The target is a hemerythrin-like metal-binding protein from Desulfobacterales.

Target sequence: MSEKLIWLPAYQVGEPEIDLQHKKLFKMINALQSEYESGNNKTNIQNILEEMGNYLNTHFSCEEGYLKNHPNLAKHRKEHWMFVEKTMKYTRDFDANDAIFEYDILDFLKRWLVNHVLNTDIVFFRELKKQSAVKPDCKCSNQS

Starting nanobody, numbered sequentially along the chain: EVQLVESGGGLVQAGGSLRLSCVASGITSNNKMKAWYRQPPGNERDWVATILGEWYAYADSVKGRFTVSRDNAKNTLYLQMNSLEPEDTATYYCWDRKGKIWGQGTLVTVSS

Structure prediction before any mutation:
């Protein structure tokens, strides 16, 4: 459970902008793990959590823009809501008390991201490509 | 320095509505985590709602009645409070996570 995330070809959804964003999220979670392992500095962890929260907002908005015409977008967006809500709760709890950043939080982030990419994103983007006519209205560059 | 100023509090009858505003000045971030808290008289400060970009979460006690929103052009965070009950009586505070800064608070009193 202390292994860092390694980007694998199996994680590619086939949209370069989204694949790059997924790689950046992997890098952010790995940075969080490195900080946890090196001394658990509260300020450093708070800064990484802040940056990750801001990036999740940008990433999910961009991803949902690509999927705007997918018939099951509502289900996909529900997964995003659950993840963001839980991440906000962890951040709030960590900021407000003497709580130590726990392995369980790190494990949740890693498991969720990998499962979401493999079981949701890849499926939805493959379905989009079968339609072939979809051109993304990408909002990613306008929101960062 | 970031400064936060809440406004819009006041006396309202049960079942009524209020809209609170929190105006930020100084260096701000449009996509940073921001929140509303409230402190009932004689009690601890309780979390009410959080916004992060387009995403939001609410305390169970206010779900369906309160709505958090923002206007980035005005650097303003809003809390729309509907169906107010006496238990909502509190000083409401805006919280900016990046600056770790609270506002001075705005008092909401809900009469029965």
């Amino acid at each position: 459970m202390s292994e860092k995330l390694i980007w694998l070809p199996a994680y590619q959804v086939g949209e370069p902008e989204i694949d790059l964003q997924h790689k950046k999220l992997f890098k952010m979670i790995n940075a969080l793990q490195s900080e946890y392992e090196s001394g658990n500095n509260k300020t450093n962890i708070q800064n990484i959590l802040e940056e990750m929260g801001n990036y999740l907002n940008t990433h999910f908005s961009c991803e949902e823009g690509y999927l705007k015409n997918h018939p099951n977008l509502a289900k996909h967006r529900k997964e995003h809501w659950m993840f963001v809500e839980k991440t906000m709760k962890y951040t709030r709890d960590f900021d407000a008390n003497d709580a130590i950043f726990e392995y369980d939080i790190l494990d949740f982030l890693k498991r969720w991201l990998v499962n979401h990419v493999l079981n949701t994103d890849i499926v939805f983007f493959r379905e989009l490509k079968k339609q072939s006519a979809v051109k993304p209205d990408c909002k990613c560059s306008n929101q960062s | 320095e970031v400064q936060l100023v809440e406004s819009g509090g006041g006396l309202v009858q049960a079942g009524g509505s209020l809209r609170l505003s929190c105006v930020a000045s100084g260096i701000t971030s449009n996509n940073k985590m921001k929140a509303w808290y409230r402190q009932p008289p004689g009690n601890e400060r309780d979390w009410v709602a959080t916004i992060l970009g387009e995403w939001y979460a609410y305390a169970d006690s206010v779900k369906g009645r309160f709505t958090v929103s923002r206007d980035n052009a005005k650097n303003t965070l809003y809390l729309q409070m509907n169906s107010l009950e006496p238990e909502d009586t509190a000083t409401y505070y805006c919280w900016d996570r990046k600056g770790k800064i609270w506002g001075q608070g705005t008092l909401v009193t809900v009469s029965s």

All structures and binding outcomes here are in silico predictions, not measurements.

The first mutant, p.Lys32Arg/p.Lys100Arg, outperforms the starting nanobody in silico and becomes the parent sequence. Lys32 in CDR1 lies against target Asn54, and Lys100 in CDR3 hydrogen-bonds to target Gln46, whereas the arginines only graze the surface. The benefit may be indirect: binder Asn31 now hydrogen-bonds to target Asn57 and binder Lys98 meets target Glu50, although binder Glu54 loses its hydrogen bonds.

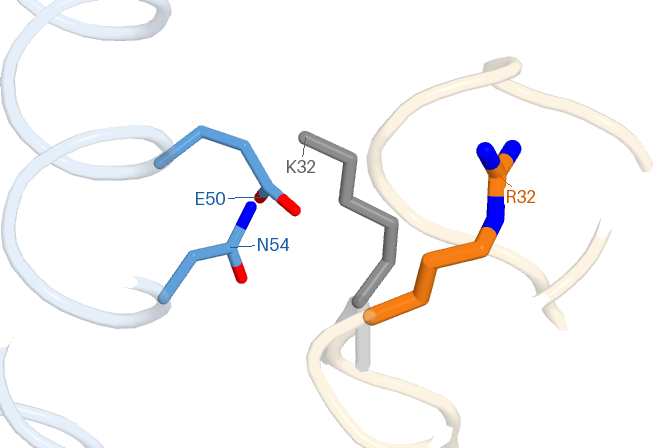
Close-up of p.Lys32Arg, with the old side chain gray, the new one orange, and target Glu50 and Asn54 blue. Here and below, any dashes link polar atoms that lie close in one sampled model; the description keeps to bonds found in a majority of the models.

In CDR3, p.Lys98Arg is computed to be unfavorable. The lysine rests against target Glu50, but the arginine finds no lasting partner. Binder Arg32 picks up a salt bridge to that glutamate, apparently without making up the loss.

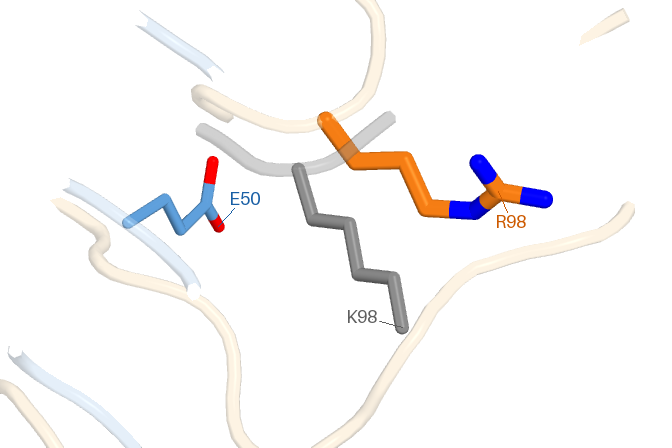
The p.Lys98Arg mutation beside target Glu50.

With p.Thr50Phe in CDR2, predicted binding is essentially unchanged. The ring keeps the threonine's contact with target Met88 and extends to Arg92, so there seems to be room for bulk here, but little reward for it.

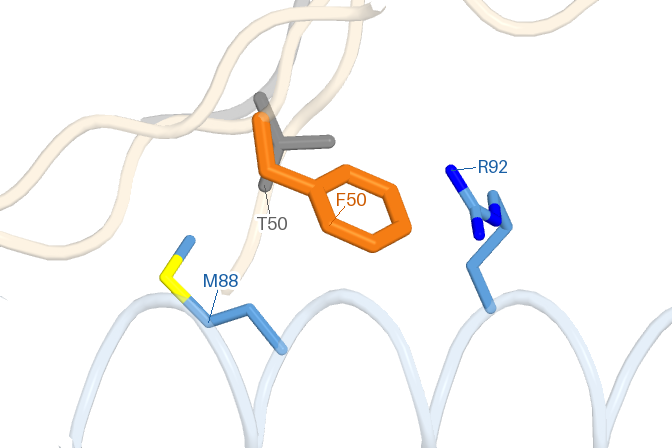
The p.Thr50Phe mutation with target Met88 and Arg92.

The CDR2 mutant p.Leu52Lys/p.Gly53Ile is less likely to bind, by the model. Lys52 retains the leucine's contact with target Gly53, adding a salt bridge to Glu50 and a hydrogen bond to Asn54, while binder Ile53 leans on target Asn57. However, binder Asn31 and Lys98 lose their hold on target Asn57 and Glu50, so the new side chains may be displacing useful interactions.

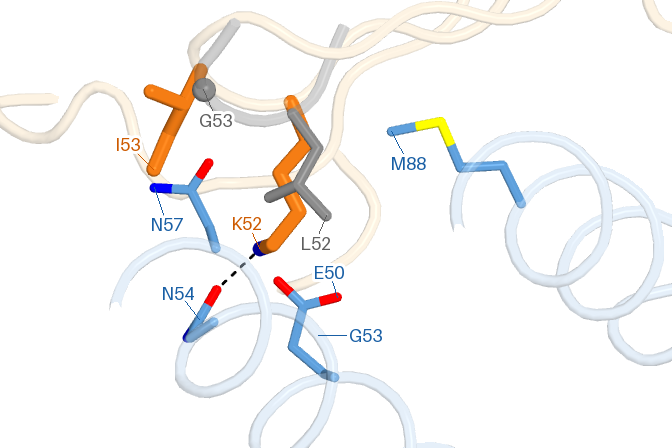
The p.Leu52Lys/p.Gly53Ile pair among target Glu50, Gly53, Asn54, Asn57 and Met88.

Back in CDR1, p.Arg32Tyr underperforms in silico. Tyrosine sits more fully against target Glu50 and Asn54 than arginine does, but binder Lys98 comes off Glu50. Near this acidic residue, positive charge may be worth more than added packing.

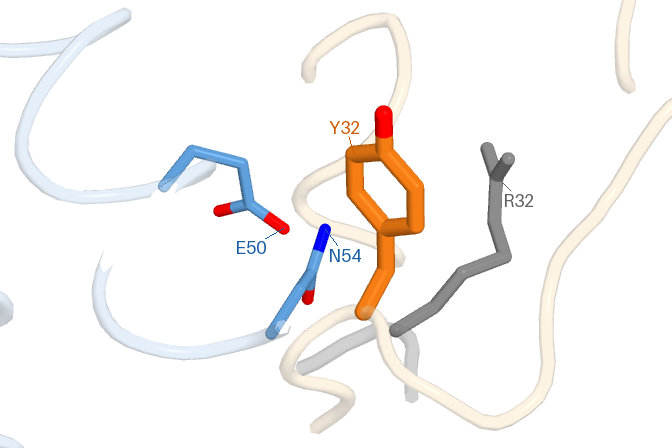
The p.Arg32Tyr mutation beside target Glu50 and Asn54.

The mutant p.Gly53His/p.Lys98Arg is computed to be strongly unfavorable. Where the CDR2 glycine only brushes the target, histidine hydrogen-bonds to its Asn54 and Asn57. Meanwhile, binder Asn31 loses its bond to target Asn57, and binder Arg98 again lacks a stable partner. The drop exceeds that for p.Lys98Arg alone, suggesting that histidine adds a cost despite its hydrogen bonds.

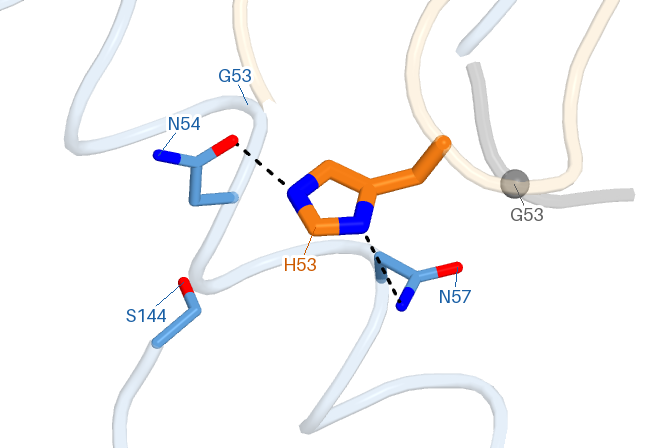
The p.Gly53His mutation with target Gly53, Asn54 and Asn57.

In CDR3, p.Arg97Lys/p.Arg100Gln underperforms badly in silico, and the model cannot place the nanobody reliably. In the parent sequence, Arg97 forms salt bridges with target Glu50 and Asp95, hydrogen-bonds to the Gln46 backbone and lies against Thr91. Lysine keeps the charge but may be unable to span those partners as the branched guanidinium group does. Binder Arg100, which skims target Gln46 and Asn47, changes too, so the blame cannot be assigned.

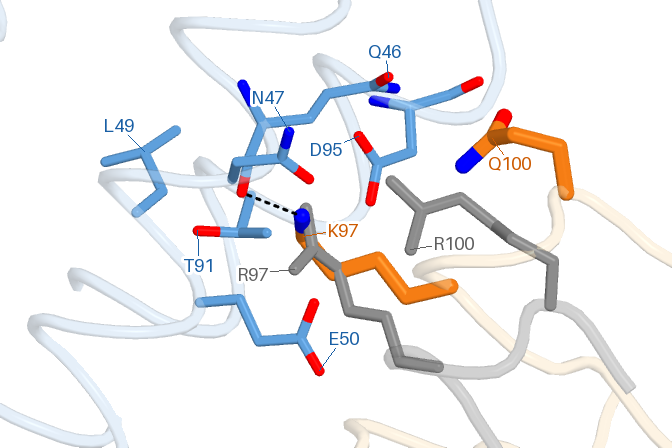
The p.Arg97Lys/p.Arg100Gln pair with target Gln46, Asn47, Glu50, Thr91 and Asp95.

By the model, p.Ala57Lys/p.Arg97Ile is far less likely to bind, and no dependable complex emerges. Isoleucine cannot supply the polar interactions of binder Arg97, while lysine puts a long, charged chain where a CDR2 alanine just reaches target Met88. Either could be responsible.

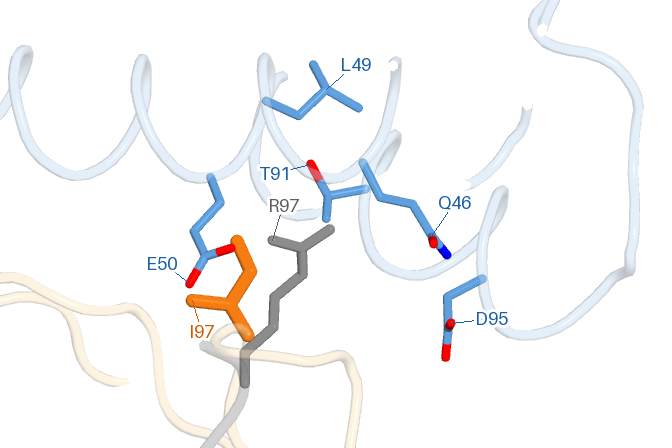
The p.Arg97Ile mutation among target Gln46, Glu50, Thr91 and Asp95.

The combination p.Asn30Ala/p.Arg97Gly is computed to be highly unfavorable, with its docking left uncertain. Asn30 in CDR1 has no persistent contact to lose, whereas glycine removes the side chain linking target Glu50 and Asp95. That makes binder position 97 the likelier cause, though an effect on CDR1 shape remains possible.

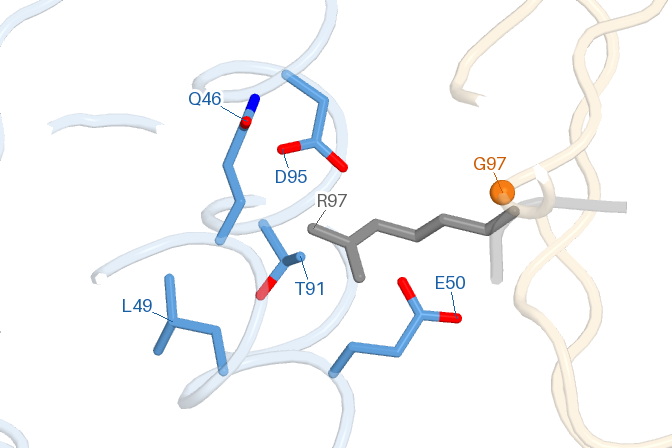
The p.Arg97Gly mutation with target Gln46, Glu50, Thr91 and Asp95.

In CDR2, p.Leu52Asn/p.Ala57Pro underperforms by a wide margin in silico. The original leucine covers target Gly53, and the alanine sits at the edge of target Met88. Asparagine is shorter and polar, and proline could distort the backbone, but there is no trustworthy structure against which to check either idea.

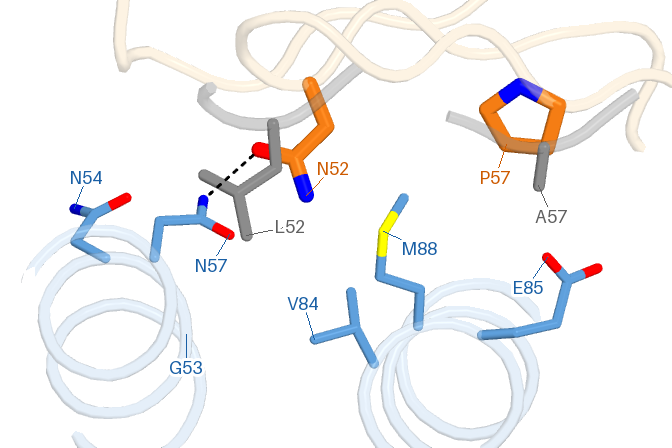
The p.Leu52Asn/p.Ala57Pro pair near target Gly53, Asn57, Glu85 and Met88.

The CDR2 mutation p.Trp55Tyr greatly outperforms the parent sequence in silico and is carried forward. Tryptophan contacts target Asn57, Phe60, His80, Trp81 and Val84. Tyrosine keeps this packing apart from His80, and gives up the hydrogen bond to Asn57. The smaller ring may fit this largely hydrophobic patch more comfortably, but the contacts alone do not explain so large a gain.

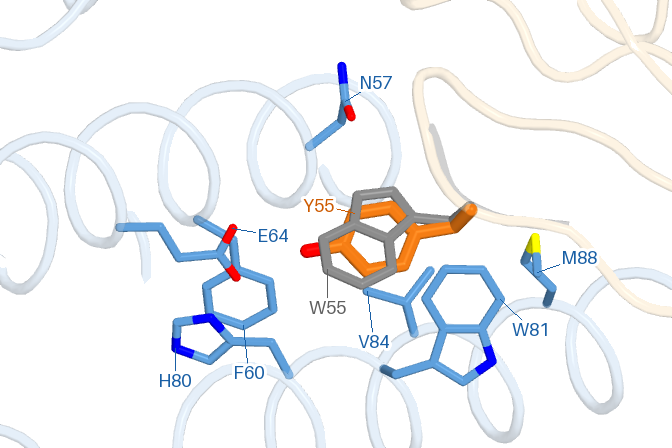
The p.Trp55Tyr mutation among target Asn57, Phe60, His80, Trp81 and Val84.

Against this parent sequence, p.Tyr55Ile/p.Arg97Val is computed to be very unfavorable and yields no credible binding mode. It removes both the ring facing target Phe60 and Trp81 and the charge between Glu50 and Asp95. Short, branched aliphatic side chains are probably poor substitutes, though their effects are not separated here.

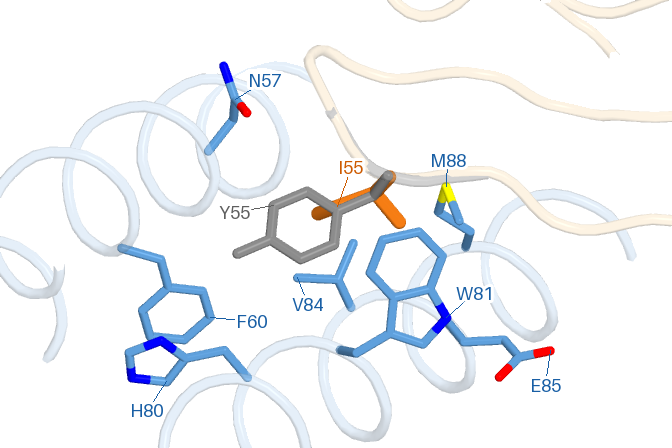
The p.Tyr55Ile mutation laid onto the parent sequence's pose, near target Asn57, Phe60, Trp81 and Val84.

In CDR1, p.Met33Gln is neutral in silico. Methionine lies against target Met88, while glutamine makes only glancing contact with Glu50, Asn54 and Met88. This methionine pairing therefore seems dispensable, although the parent sequence retains it.

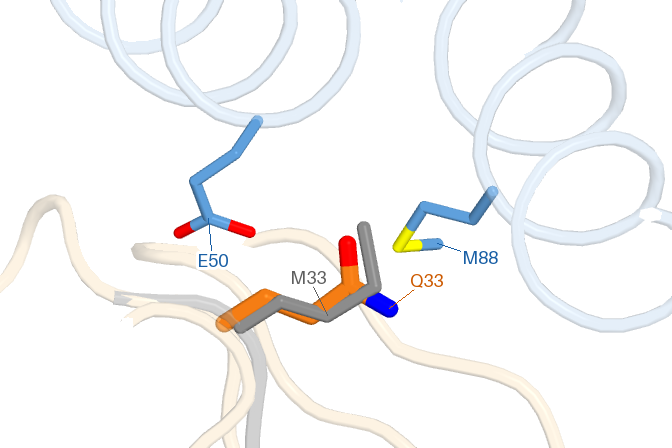
The p.Met33Gln mutation with target Glu50 and Met88.

The model finds p.Asn31Trp/p.Tyr55Gly much less likely to bind and offers no reliable placement. In the parent sequence, Asn31 of CDR1 touches target Asn54 and hydrogen-bonds to Asn57 and Thr58. A bulky indole may not suit that polar site, and glycine at binder position 55 takes the ring away from the hydrophobic patch. Both could contribute.

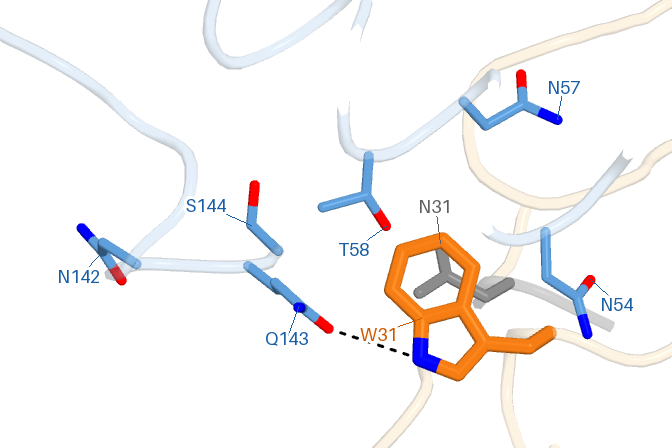
The p.Asn31Trp mutation near target Asn54, Asn57 and Thr58.

The CDR3 mutant p.Arg97Tyr/p.Lys98Arg is computed to be favorable and becomes the parent sequence. Tyr97 gives up the arginine's salt bridges and lies along target Thr91, Arg92 and Asp95. Binder Arg98 forms salt bridges with target Glu50 and Glu51, where lysine simply rests on Glu50. Binder Arg32 also pairs with Glu50, while binder Asn31 loses its contacts. Since p.Lys98Arg alone is unfavorable in an earlier background, the mutations may cooperate, with tyrosine supplying packing and freeing the acidic patch for its neighbor.

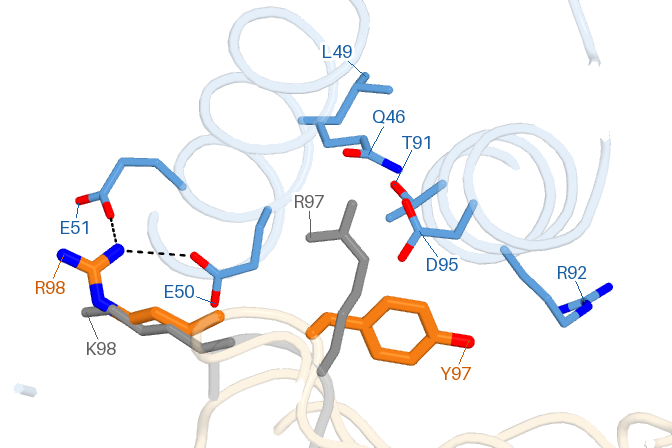
The p.Arg97Tyr/p.Lys98Arg pair with target Glu50, Glu51, Thr91, Arg92 and Asp95.

With p.Ala57Ser in CDR2, the nanobody is about as likely to bind, by the model. Alanine lightly touches target Glu85 and Met88, and serine adds a hydrogen bond to Glu85. That bond may merely replace one to water, and the alanine stays.

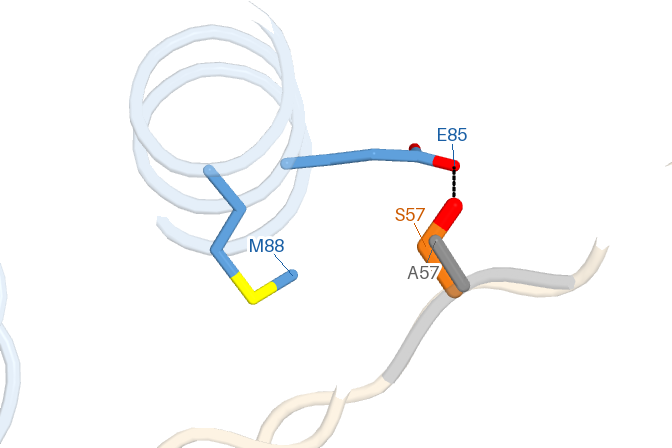
The p.Ala57Ser mutation beside target Glu85 and Met88.

The mutant p.Met33Leu/p.Ala57Trp underperforms severely in silico, with no well-defined complex. Binder Met33 nestles against target Met88 and Thr91, and a branched leucine may fit differently. Tryptophan may also be too large for the alanine's place beside target Glu85 and Met88, but neither mutation is tested alone.

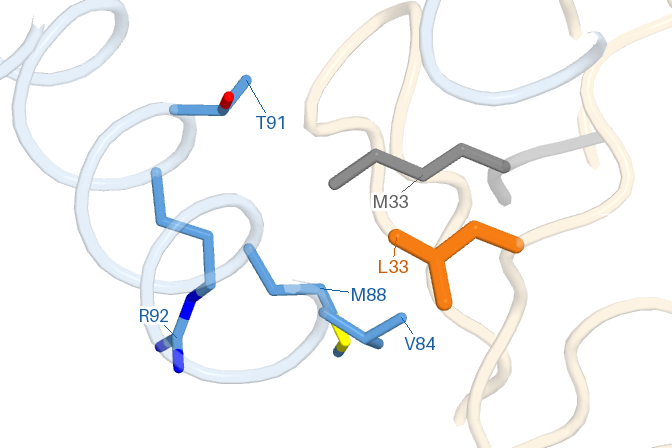
The p.Met33Leu mutation among target Val84, Met88, Thr91 and Arg92.

At the same positions, p.Met33Gln/p.Ala57Ser performs on a par with the parent sequence in silico and is not kept. Glutamine holds on to target Met88 but loses Thr91, and serine again hydrogen-bonds to target Glu85. Both sites appear to tolerate polar residues of roughly the original size.

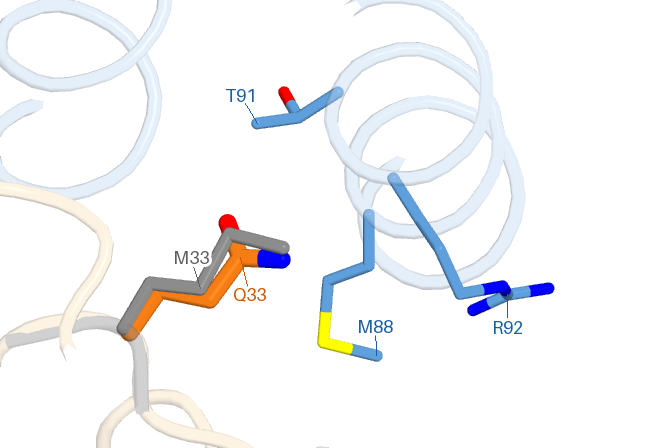
The p.Met33Gln mutation with target Met88, Thr91 and Arg92.

The best design overall is p.Lys32Arg/p.Trp55Tyr/p.Arg97Tyr/p.Lys98Arg/p.Lys100Arg, which far outperforms the start in silico and has a confidently predicted interface.

Final sequence: EVQLVESGGGLVQAGGSLRLSCVASGITSNNRMKAWYRQPPGNERDWVATILGEYYAYADSVKGRFTVSRDNAKNTLYLQMNSLEPEDTATYYCWDYRGRIWGQGTLVTVSS

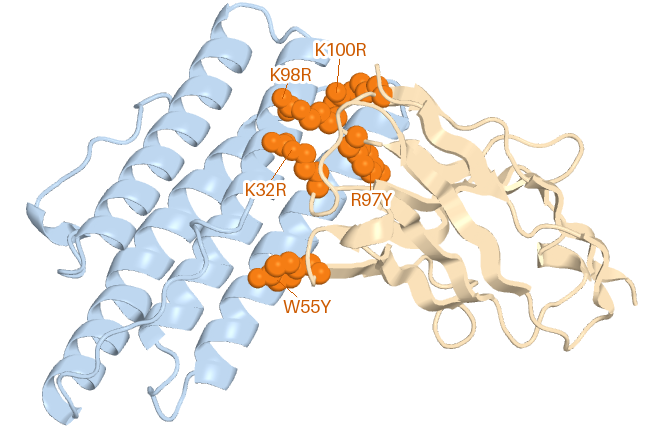
The whole final complex, with the target pale blue, the binder pale orange, and side chains that differ from the start as orange spheres.

Against this helical surface, the predictions favor aromatic packing alongside positive charge. The clearest preference is for tyrosine over tryptophan at binder position 55, against target Asn57, Trp81 and Val84. Binder Arg32 and Arg98 answer target Glu50 and Glu51, while binder Arg100 engages target Gln46, Asn47 and Asp95. Tyrosine suits binder position 97, along target Thr91, Arg92 and Asp95, at least when Arg98 accompanies it. Binder Met33, Thr50 and Leu52 gather around target Met88, with further packing from binder Trp47 on target Arg92 and binder Tyr56 on target Trp81.

The predictions also favor keeping binder Gly53 and a small residue at binder position 57. They disfavor mutants that remove the ring at 55, replace Arg97 with lysine, glycine or an aliphatic residue, or put bulk or proline at 57, although all that evidence comes from paired mutations. An extra hydrogen bond or salt bridge does not by itself improve predicted binding, especially when an existing contact is lost along the way.